# Reading a nanobody interface on a GlpG-like protein

A helical histidine, set beside loops with exposed backbone, marks this site on a GlpG-like protein from unclassified Caudoviricetes. Every verdict on binding below comes from a computed assessment of a modelled interface, so neither outcomes nor structures are measured.

Target sequence: MLRANHATIAALFLIYVLPLDPLGFASGPSYPFWTRLSYMFFHVNIWHLIGNSYALKVMRIGKREIARSYIMAVLASFFSTSPVIGASAMIFATWGERLASAKWKDRAIWASSLVLSYVIPGISWEIHLASSLIGFCWIKLYNLYHDYRLVSRGE

Starting nanobody: QVQLVESGGGLVQAGGSLRLSCAASGRTDSILLMGWFRQAPGKEREFVAAISWKGGYTYYADSVKGRFTISRDNAKNTVYLQMNSLKPEDTAVYYCAARTFFLGDDVNGGFDYWGQGTQVTVSS

Predicted complex (target, then binder):
Amino acid sequence: MLRANHATIAALFLIYVLPLDPLGFASGPSYPFWTRLSYMFFHVNIWHLIGNSYALKVMRIGKREIARSYIMAVLASFFSTSPVIGASAMIFATWGERLASAKWKDRAIWASSLVLSYVIPGISWEIHLASSLIGFCWIKLYNLYHDYRLVSRGE
Amino acid sequence: QVQLVESGGGLVQAGGSLRLSCAASGRTDSILLMGWFRQAPGKEREFVAAISWKGGYTYYADSVKGRFTISRDNAKNTVYLQMNSLKPEDTAVYYCAARTFFLGDDVNGGFDYWGQGTQVTVSS
Repeated sequence: MLRANHATIAALFLIYVLPLDPLGFASGPSYPFWTRLSYMFFHVNIWHLIGNSYALKVMRIGKREIARSYIMAVLASFFSTSPVIGASAMIFATWGERLASAKWKDRAIWASSLVLSYVIPGISWEIHLASSLIGFCWIKLYNLYHDYRLVSRGE
Repeated sequence: QVQLVESGGGLVQAGGSLRLSCAASGRTDSILLMGWFRQAPGKEREFVAAISWKGGYTYYADSVKGRFTISRDNAKNTVYLQMNSLKPEDTAVYYCAARTFFLGDDVNGGFDYWGQGTQVTVSS
């Protein structure tokens, strides 16, 4: 059975080989709303695609995480001041979600990646931070709701 | 290995128009995006406009949207910036830039080749 992250990576590569200019699918201010639903699936060159694909593989992102991270990437696109493209918003949304239960080492690696996003030209620290915060806040609210339900039921 | 040469700068009165050109040479087949930046005295360099090489999709800074138009001629490997309704605050050195590498997700950053710059002065 093909795992969800491998199916996602395969889809990204299939989209990459289409005879189109991926930069037309970037999303941001003053762009049509529909680009906010699709930008995460387009990559400008093979190195951009390989980097995101590697992250998807190593994180072993599951089907439910992919679905949530997609919604979170759509939301995150409203916080970027420049046009963005590629799957990294979904990756950082999942990473942010996992930070709530992460060890200190993993939180430090995340913080280092944000610093690198800020200092390296061409990487959107805005989309990485926004998507991470959305993922983190989502899981905190979800856990709070579950704790509320347990208390309400006398459990 | 991309070389960029700007031309078309000069002095113009407020409300006037000016057209900048940037000719690319060398490994131009590696170009993904070309654009214009500007730097006024005592200020940071700022993004003005960019155009994707393959599909011709354009991106503009809010301060120039509606007044400036970026275009390309792929046969000549040349990018143009048509600047209309010029204001004194548009006074700056304008730099042509090219992006040939795209590791990240920010479309308007990461330009790796730069021209020498051309002065645009808008008098009031």

Numbering runs sequentially along each chain, not by an antibody scheme. The histidine is target H128, which hydrogen-bonds to D105 in the nanobody's CDR3 loop. CDR2 meanwhile lies along target L20 to G24. Each step applies mutations to the incumbent, the best nanobody so far.

## The CDR3 tip and the CDR2 flank

Step 1 combines Y59F in CDR2 with D105N and G110Y in CDR3, and the design is predicted to bind more tightly. Lacking a hydroxyl, F59 trades a hydrogen bond to the backbone of target L23 for packing against target L23 and P83. N105 keeps the aspartate's hydrogen bonds, including those to target S88 and H128, while Y110 rests on target P121, which glycine only grazed. Added nonpolar contact may explain the gain, though no mutation is isolated. All three enter the incumbent.

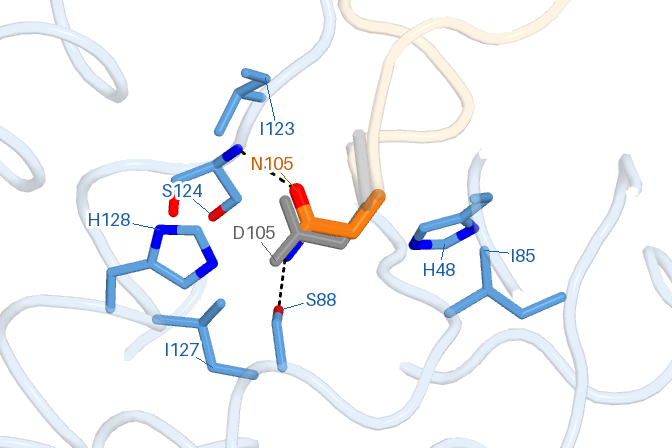
D105N is shown near target I85, S88, S124 and H128, with the old side chain gray, the new one orange and target residues blue. In every panel, a dashed line is a polar contact in that particular model; only those that persist from model to model count as bonds in the text.

Step 2 makes G55N in CDR2 and R99Y and F102R in CDR3; by the model, binding is far less likely. No reliable placement emerges, so only the old contacts offer clues. G55 bonds through its backbone to target D21, R99 is marginal, and F102 lies against target L23 and V44, a nonpolar patch that probably suits arginine poorly.

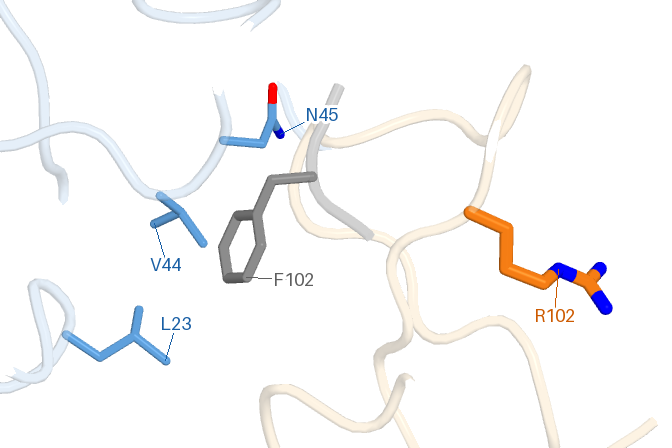
F102R is overlaid on the earlier pose beside target L23, V44 and N45.

With K54S in CDR2 and Y110G, step 3 is predicted to bind much more weakly. Its geometry is uncertain, but both mutations remove reach. Serine is probably too short to copy the lysine's bond to the backbone of target L20, and glycine has no ring to cover target P121.

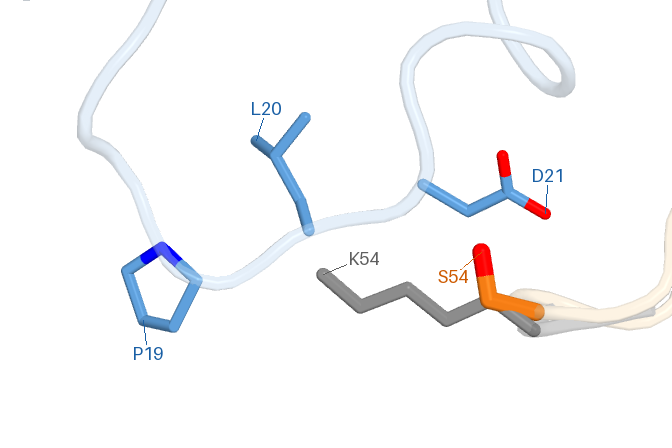
K54S is overlaid on the earlier pose near target P19, L20 and D21.

Step 4, F59Y with R99I, makes binding far less likely in the model. Y59 bonds to the backbone of target L23 and G24 but leaves target P83, and I99 finds no steady partner. Elsewhere, binder S52 and V107 lose packing against target L23 and I85 respectively, and binder D62 loses its bond to target S30. New hydrogen bonds need not repay lost contacts.

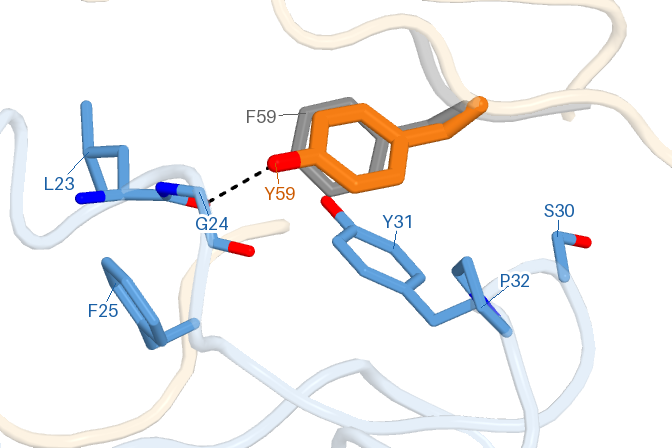
F59Y appears near target L23, G24 and Y31, with the old binder laid onto the new pose.

Step 5 pairs F102S with N105V, and predicted binding is much weaker. The model cannot settle on a complex. Serine would plausibly uncover target L23 and V44, while valine has no polar side-chain atoms to offer target S88 and H128. Either loss could be responsible.

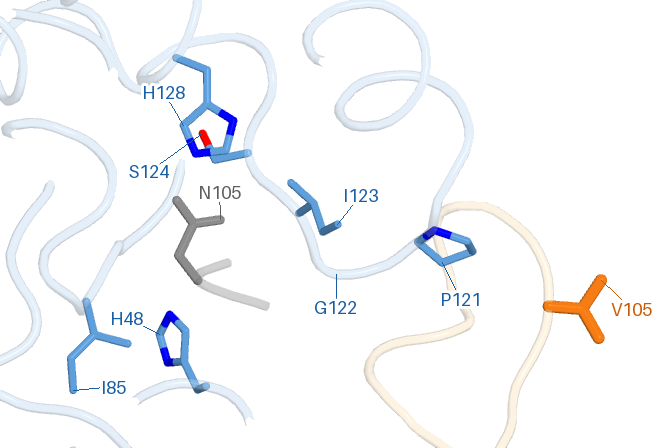
N105V is overlaid on the earlier pose among target I85, G122, S124 and H128.

G104R and N105D, neighbours in CDR3, leave step 6 far less likely to bind, by the model. In the incumbent, G104 skirts target H48, G122 and I123. Arginine may crowd that space, whereas aspartate already fits at 105 in the starting design, but there is no trustworthy structure to check this against.

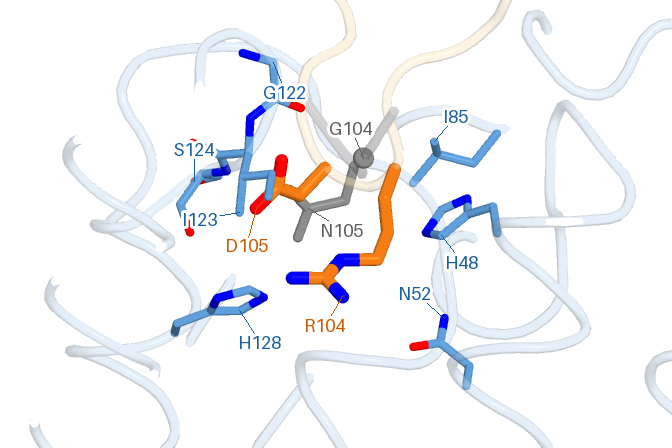
G104R and N105D are overlaid on the earlier pose near target H48, G122, I123 and H128.

## Around target L23, P83 and P121

Step 7 introduces S52T in CDR2 and Y110K, and is predicted to bind much more weakly. T52 preserves the serine's bond to target D21 and its contact with target L23, although binder F59 slips off that leucine. K110 only brushes target P121. Aromatic rings stack well on proline, so losing the tyrosine is a plausible cause.

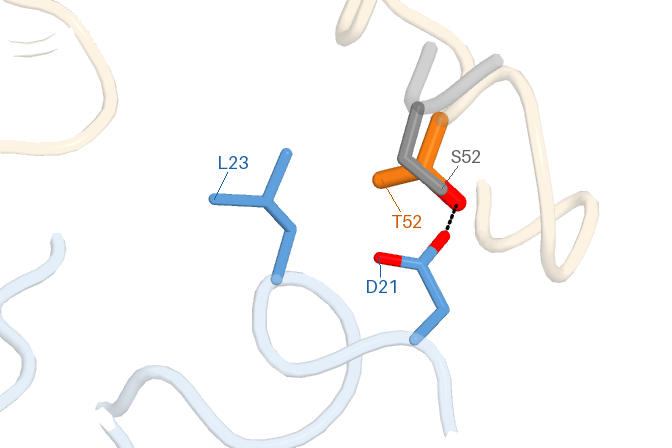
S52T is shown beside target D21 and L23.

Step 8 carries Y57Q in CDR2 and V107M in CDR3; the model finds binding far less likely and yields no dependable arrangement. The incumbent's Y57 lies over target D21 and G24. Its V107 nestles among target L23, P83 and I85 while pairing backbones with that proline, a fit that the longer methionine might disturb.

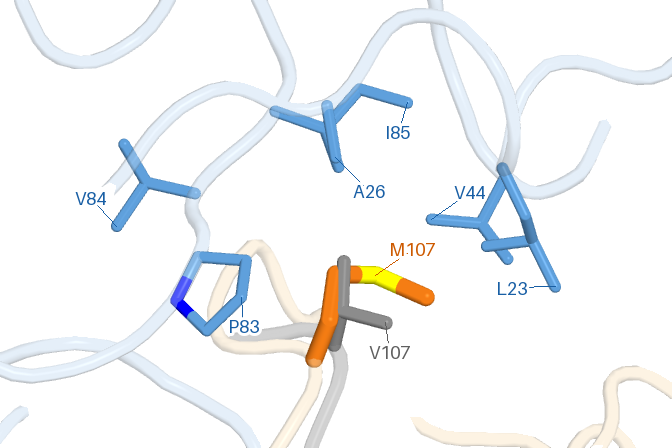
V107M is shown among target L23, P83, V84 and I85.

After L33E in CDR1 and Y110L, step 9 is expected to bind much more weakly. The complex is too uncertain to read. Glutamate would put a charge where L33 meets target L23, probably at a cost in desolvation, and leucine would replace the flat ring on target P121.

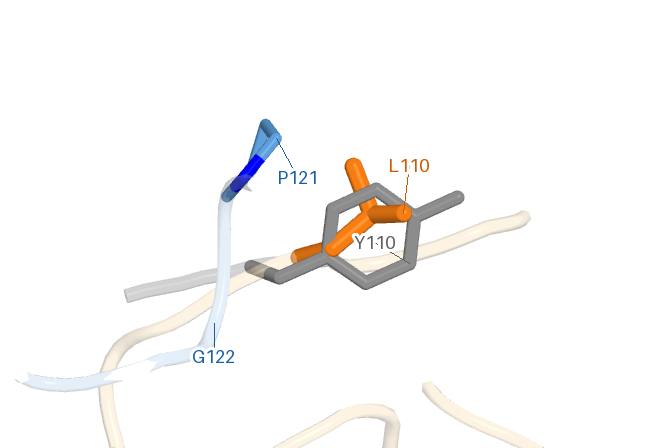
Y110L is shown next to target P121 and G122.

Step 10 tries L33I with F59Y, and is predicted to bind more weakly. I33 still touches target L23. Y59 bonds to that residue's backbone and, as in step 4, gives up target P83. The repetition suggests that the hydroxyl draws the ring away from a useful contact.

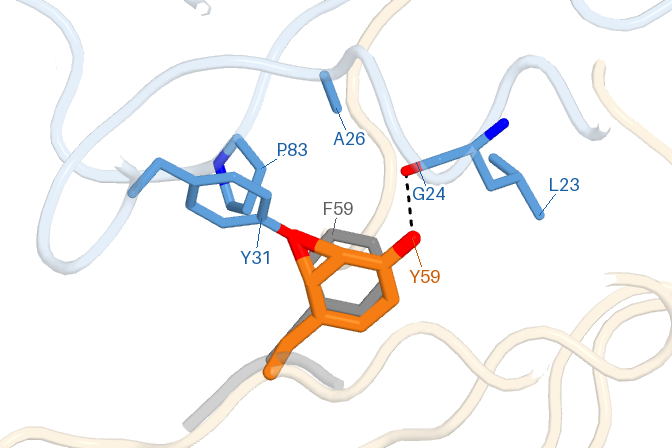
F59Y is shown with target L23, Y31 and P83.

Step 11 joins G55Q to the CDR3 mutations D106Y and G109D, making binding far less likely by the model. No credible placement results. In the incumbent, D106 bonds to target S82 and fits closely along target G122 to S124, where tyrosine may be too bulky. Replacing two glycines could also strain the binder's loops.

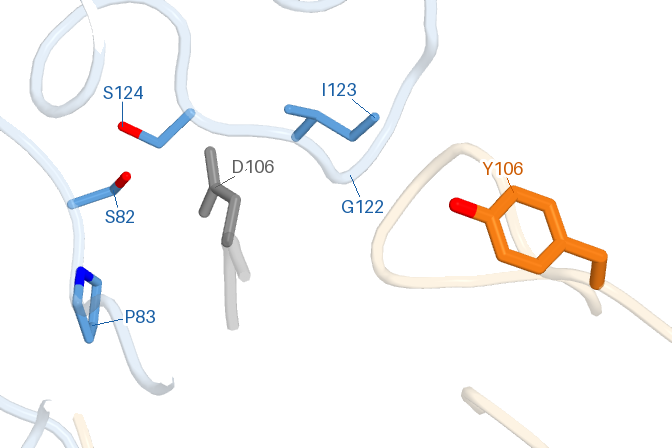
D106Y is overlaid on the earlier pose near target S82, G122, I123 and S124.

Y57W and F59I make up step 12, for which predicted binding is weaker. W57 shifts from target D21 to L23 while keeping G24, and binder K54 also loses contact with that aspartate. I59 retains target Y31 but no longer reaches L23 or P83, suggesting that a nonpolar side chain here also needs the right span.

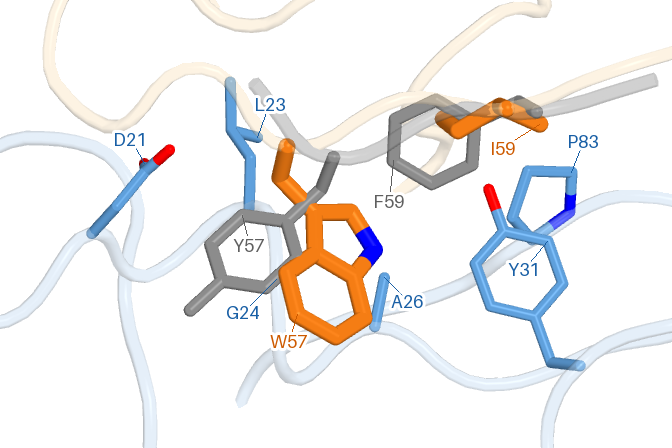
Y57W and F59I are shown with target D21, L23, G24, Y31 and P83.

## Exposed backbone near target G122 and G24

Step 13 changes three consecutive residues, G104A, N105D and D106N, and is predicted to bind much more weakly. A104 now presses on target I123, D105 keeps the hydrogen bonds of N105, and N106 loses the bond to target S82. That loss, or a methyl group replacing flexible glycine, may be the cost.

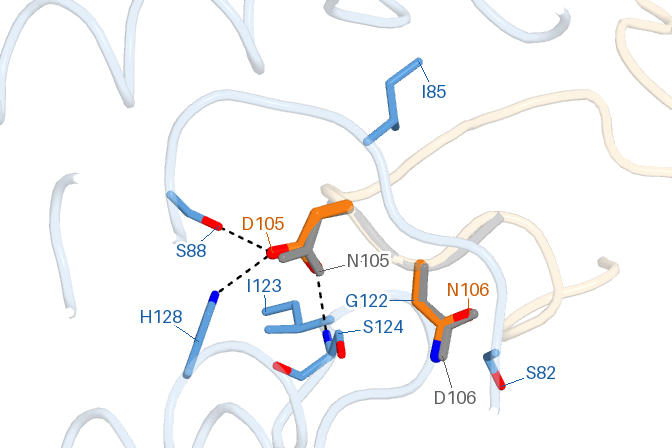
N105D and D106N are shown near target S82, S88, S124 and H128.

Step 14 brings Y57R and, in CDR3, L103F; by the model, binding becomes more likely. R57 hydrogen-bonds to the backbone of target L23, G24 and A26, as suits a long side chain rich in donors for carbonyl oxygens. Binder F59 moves from target L23 to A26. F103, like the leucine before it, makes only glancing contact, so arginine is the likelier contributor, though it is not tested alone. Both mutations join the incumbent.

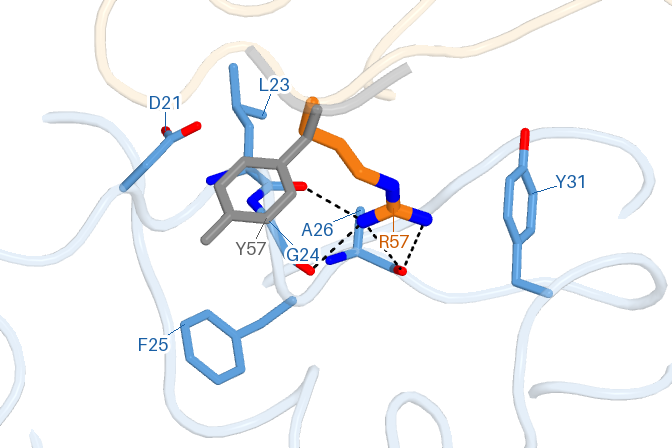
Y57R is shown beside target D21, L23, G24 and A26.

With F102L and N108Y in CDR3, step 15 is predicted to bind much more weakly. L102 keeps the backbone bond to target N45 but falls short of target L23 and V44. Y108 adds target S82 to its contact with P83, while binder V107 loses target I85. Together with steps 2 and 5, this suggests that the ring at 102 matters.

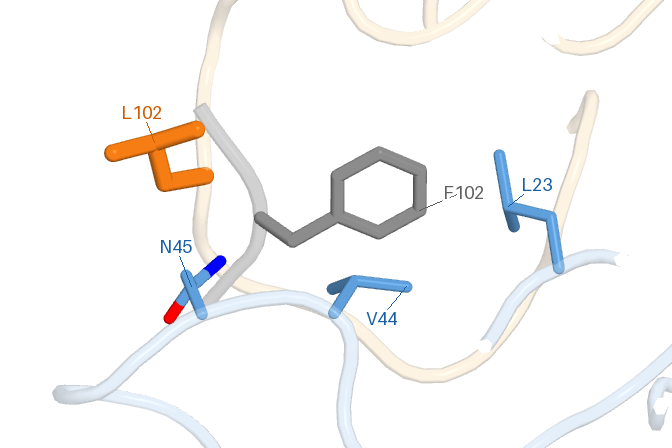
F102L is shown with target L23, V44 and N45.

Step 16 combines N105D with N108L, and is predicted to bind more tightly. D105 keeps the same hydrogen bonds and now also nestles against target H128. L108 offers target P83 a nonpolar partner in place of an amide, and binder G109 gains a backbone bond with target G122. Both mutations are carried forward. Since step 1 improves with the opposite change at 105, neither aspartate nor asparagine is established as superior.

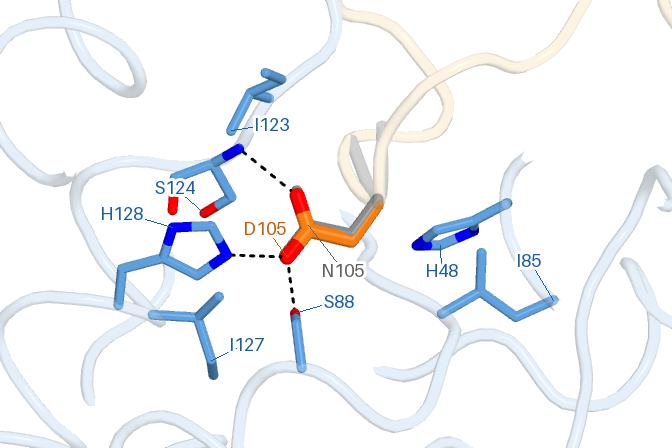
N105D is shown among target I85, S88, S124 and H128.

Step 17, K54R with F103I, leaves predicted binding about the same. R54 preserves the bond to the backbone of target L20 and the contact with D21. I103 loses the contact that F103 now makes with target I123, apparently at little cost. The incumbent stays.

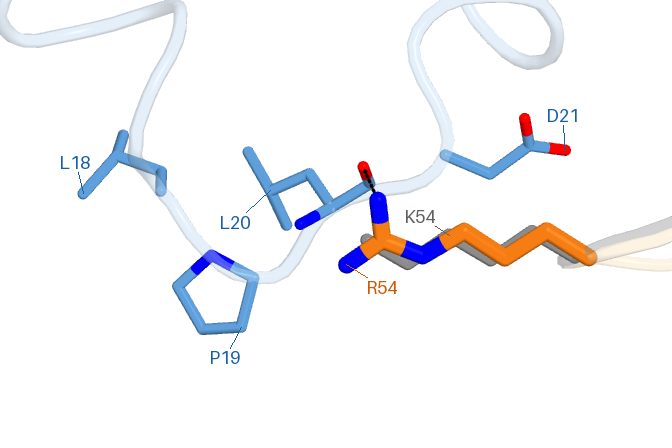
K54R is shown near target P19, L20 and D21.

Step 18 makes F103Y and G104T, and the model rates binding less likely. Y103 leaves target I123. T104 touches target G122 and I123 and bonds to the former's backbone, but the glycine's bond to target H48 disappears, as does the backbone pairing of binder D105 with target G122. Threonine may be competing with its own neighbour.

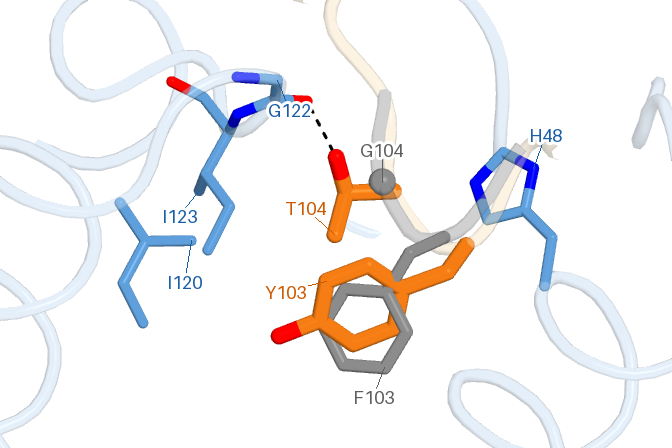
F103Y and G104T are shown near target H48, G122 and I123.

## The interface as a whole

The best design is that of step 16, carrying Y57R, Y59F, L103F, N108L and G110Y, with position 105 back at aspartate. Its interface is confidently modelled, and it is predicted to bind far more tightly than the start.

Final nanobody: QVQLVESGGGLVQAGGSLRLSCAASGRTDSILLMGWFRQAPGKEREFVAAISWKGGRTFYADSVKGRFTISRDNAKNTVYLQMNSLKPEDTAVYYCAARTFFFGDDVLGYFDYWGQGTQVTVSS

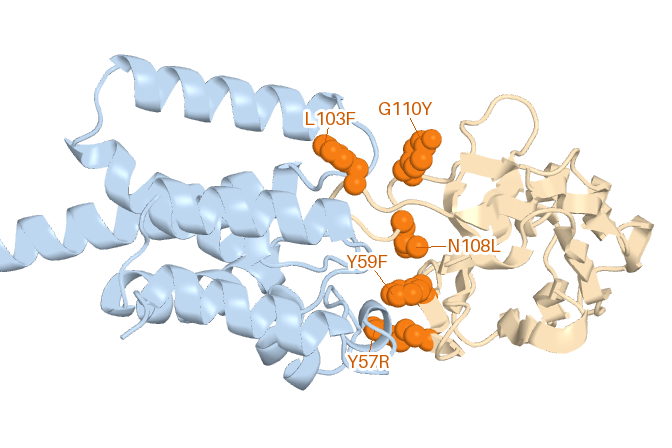
The final complex has the target in pale blue and the binder in pale orange, with side chains that differ from the start as orange spheres.

The predictions favor a CDR3 that pairs with the target's backbone and surrounds those bonds with nonpolar contact, although every preference is inferred from grouped mutations. At its centre they favor glycine at 104, aspartate or asparagine at 105 facing target S88 and H128, and aspartate at 106 facing target S82. Around these, binder F102 covers target L23 and V44, V107 and L108 meet target P83, and Y110 rests on target P121.

In CDR2, the predictions favor a long basic residue at 54, arginine at 57 for the backbone of target L23 to A26, and phenylalanine at 59 spanning target Y31 and P83. Binder position 103 appears to accept either phenylalanine or isoleucine. The changes to avoid, by the model, are a side chain at 104, a smaller or charged replacement at 102, a hydroxyl at 59, a charge at 33, and loss of the ring at 110.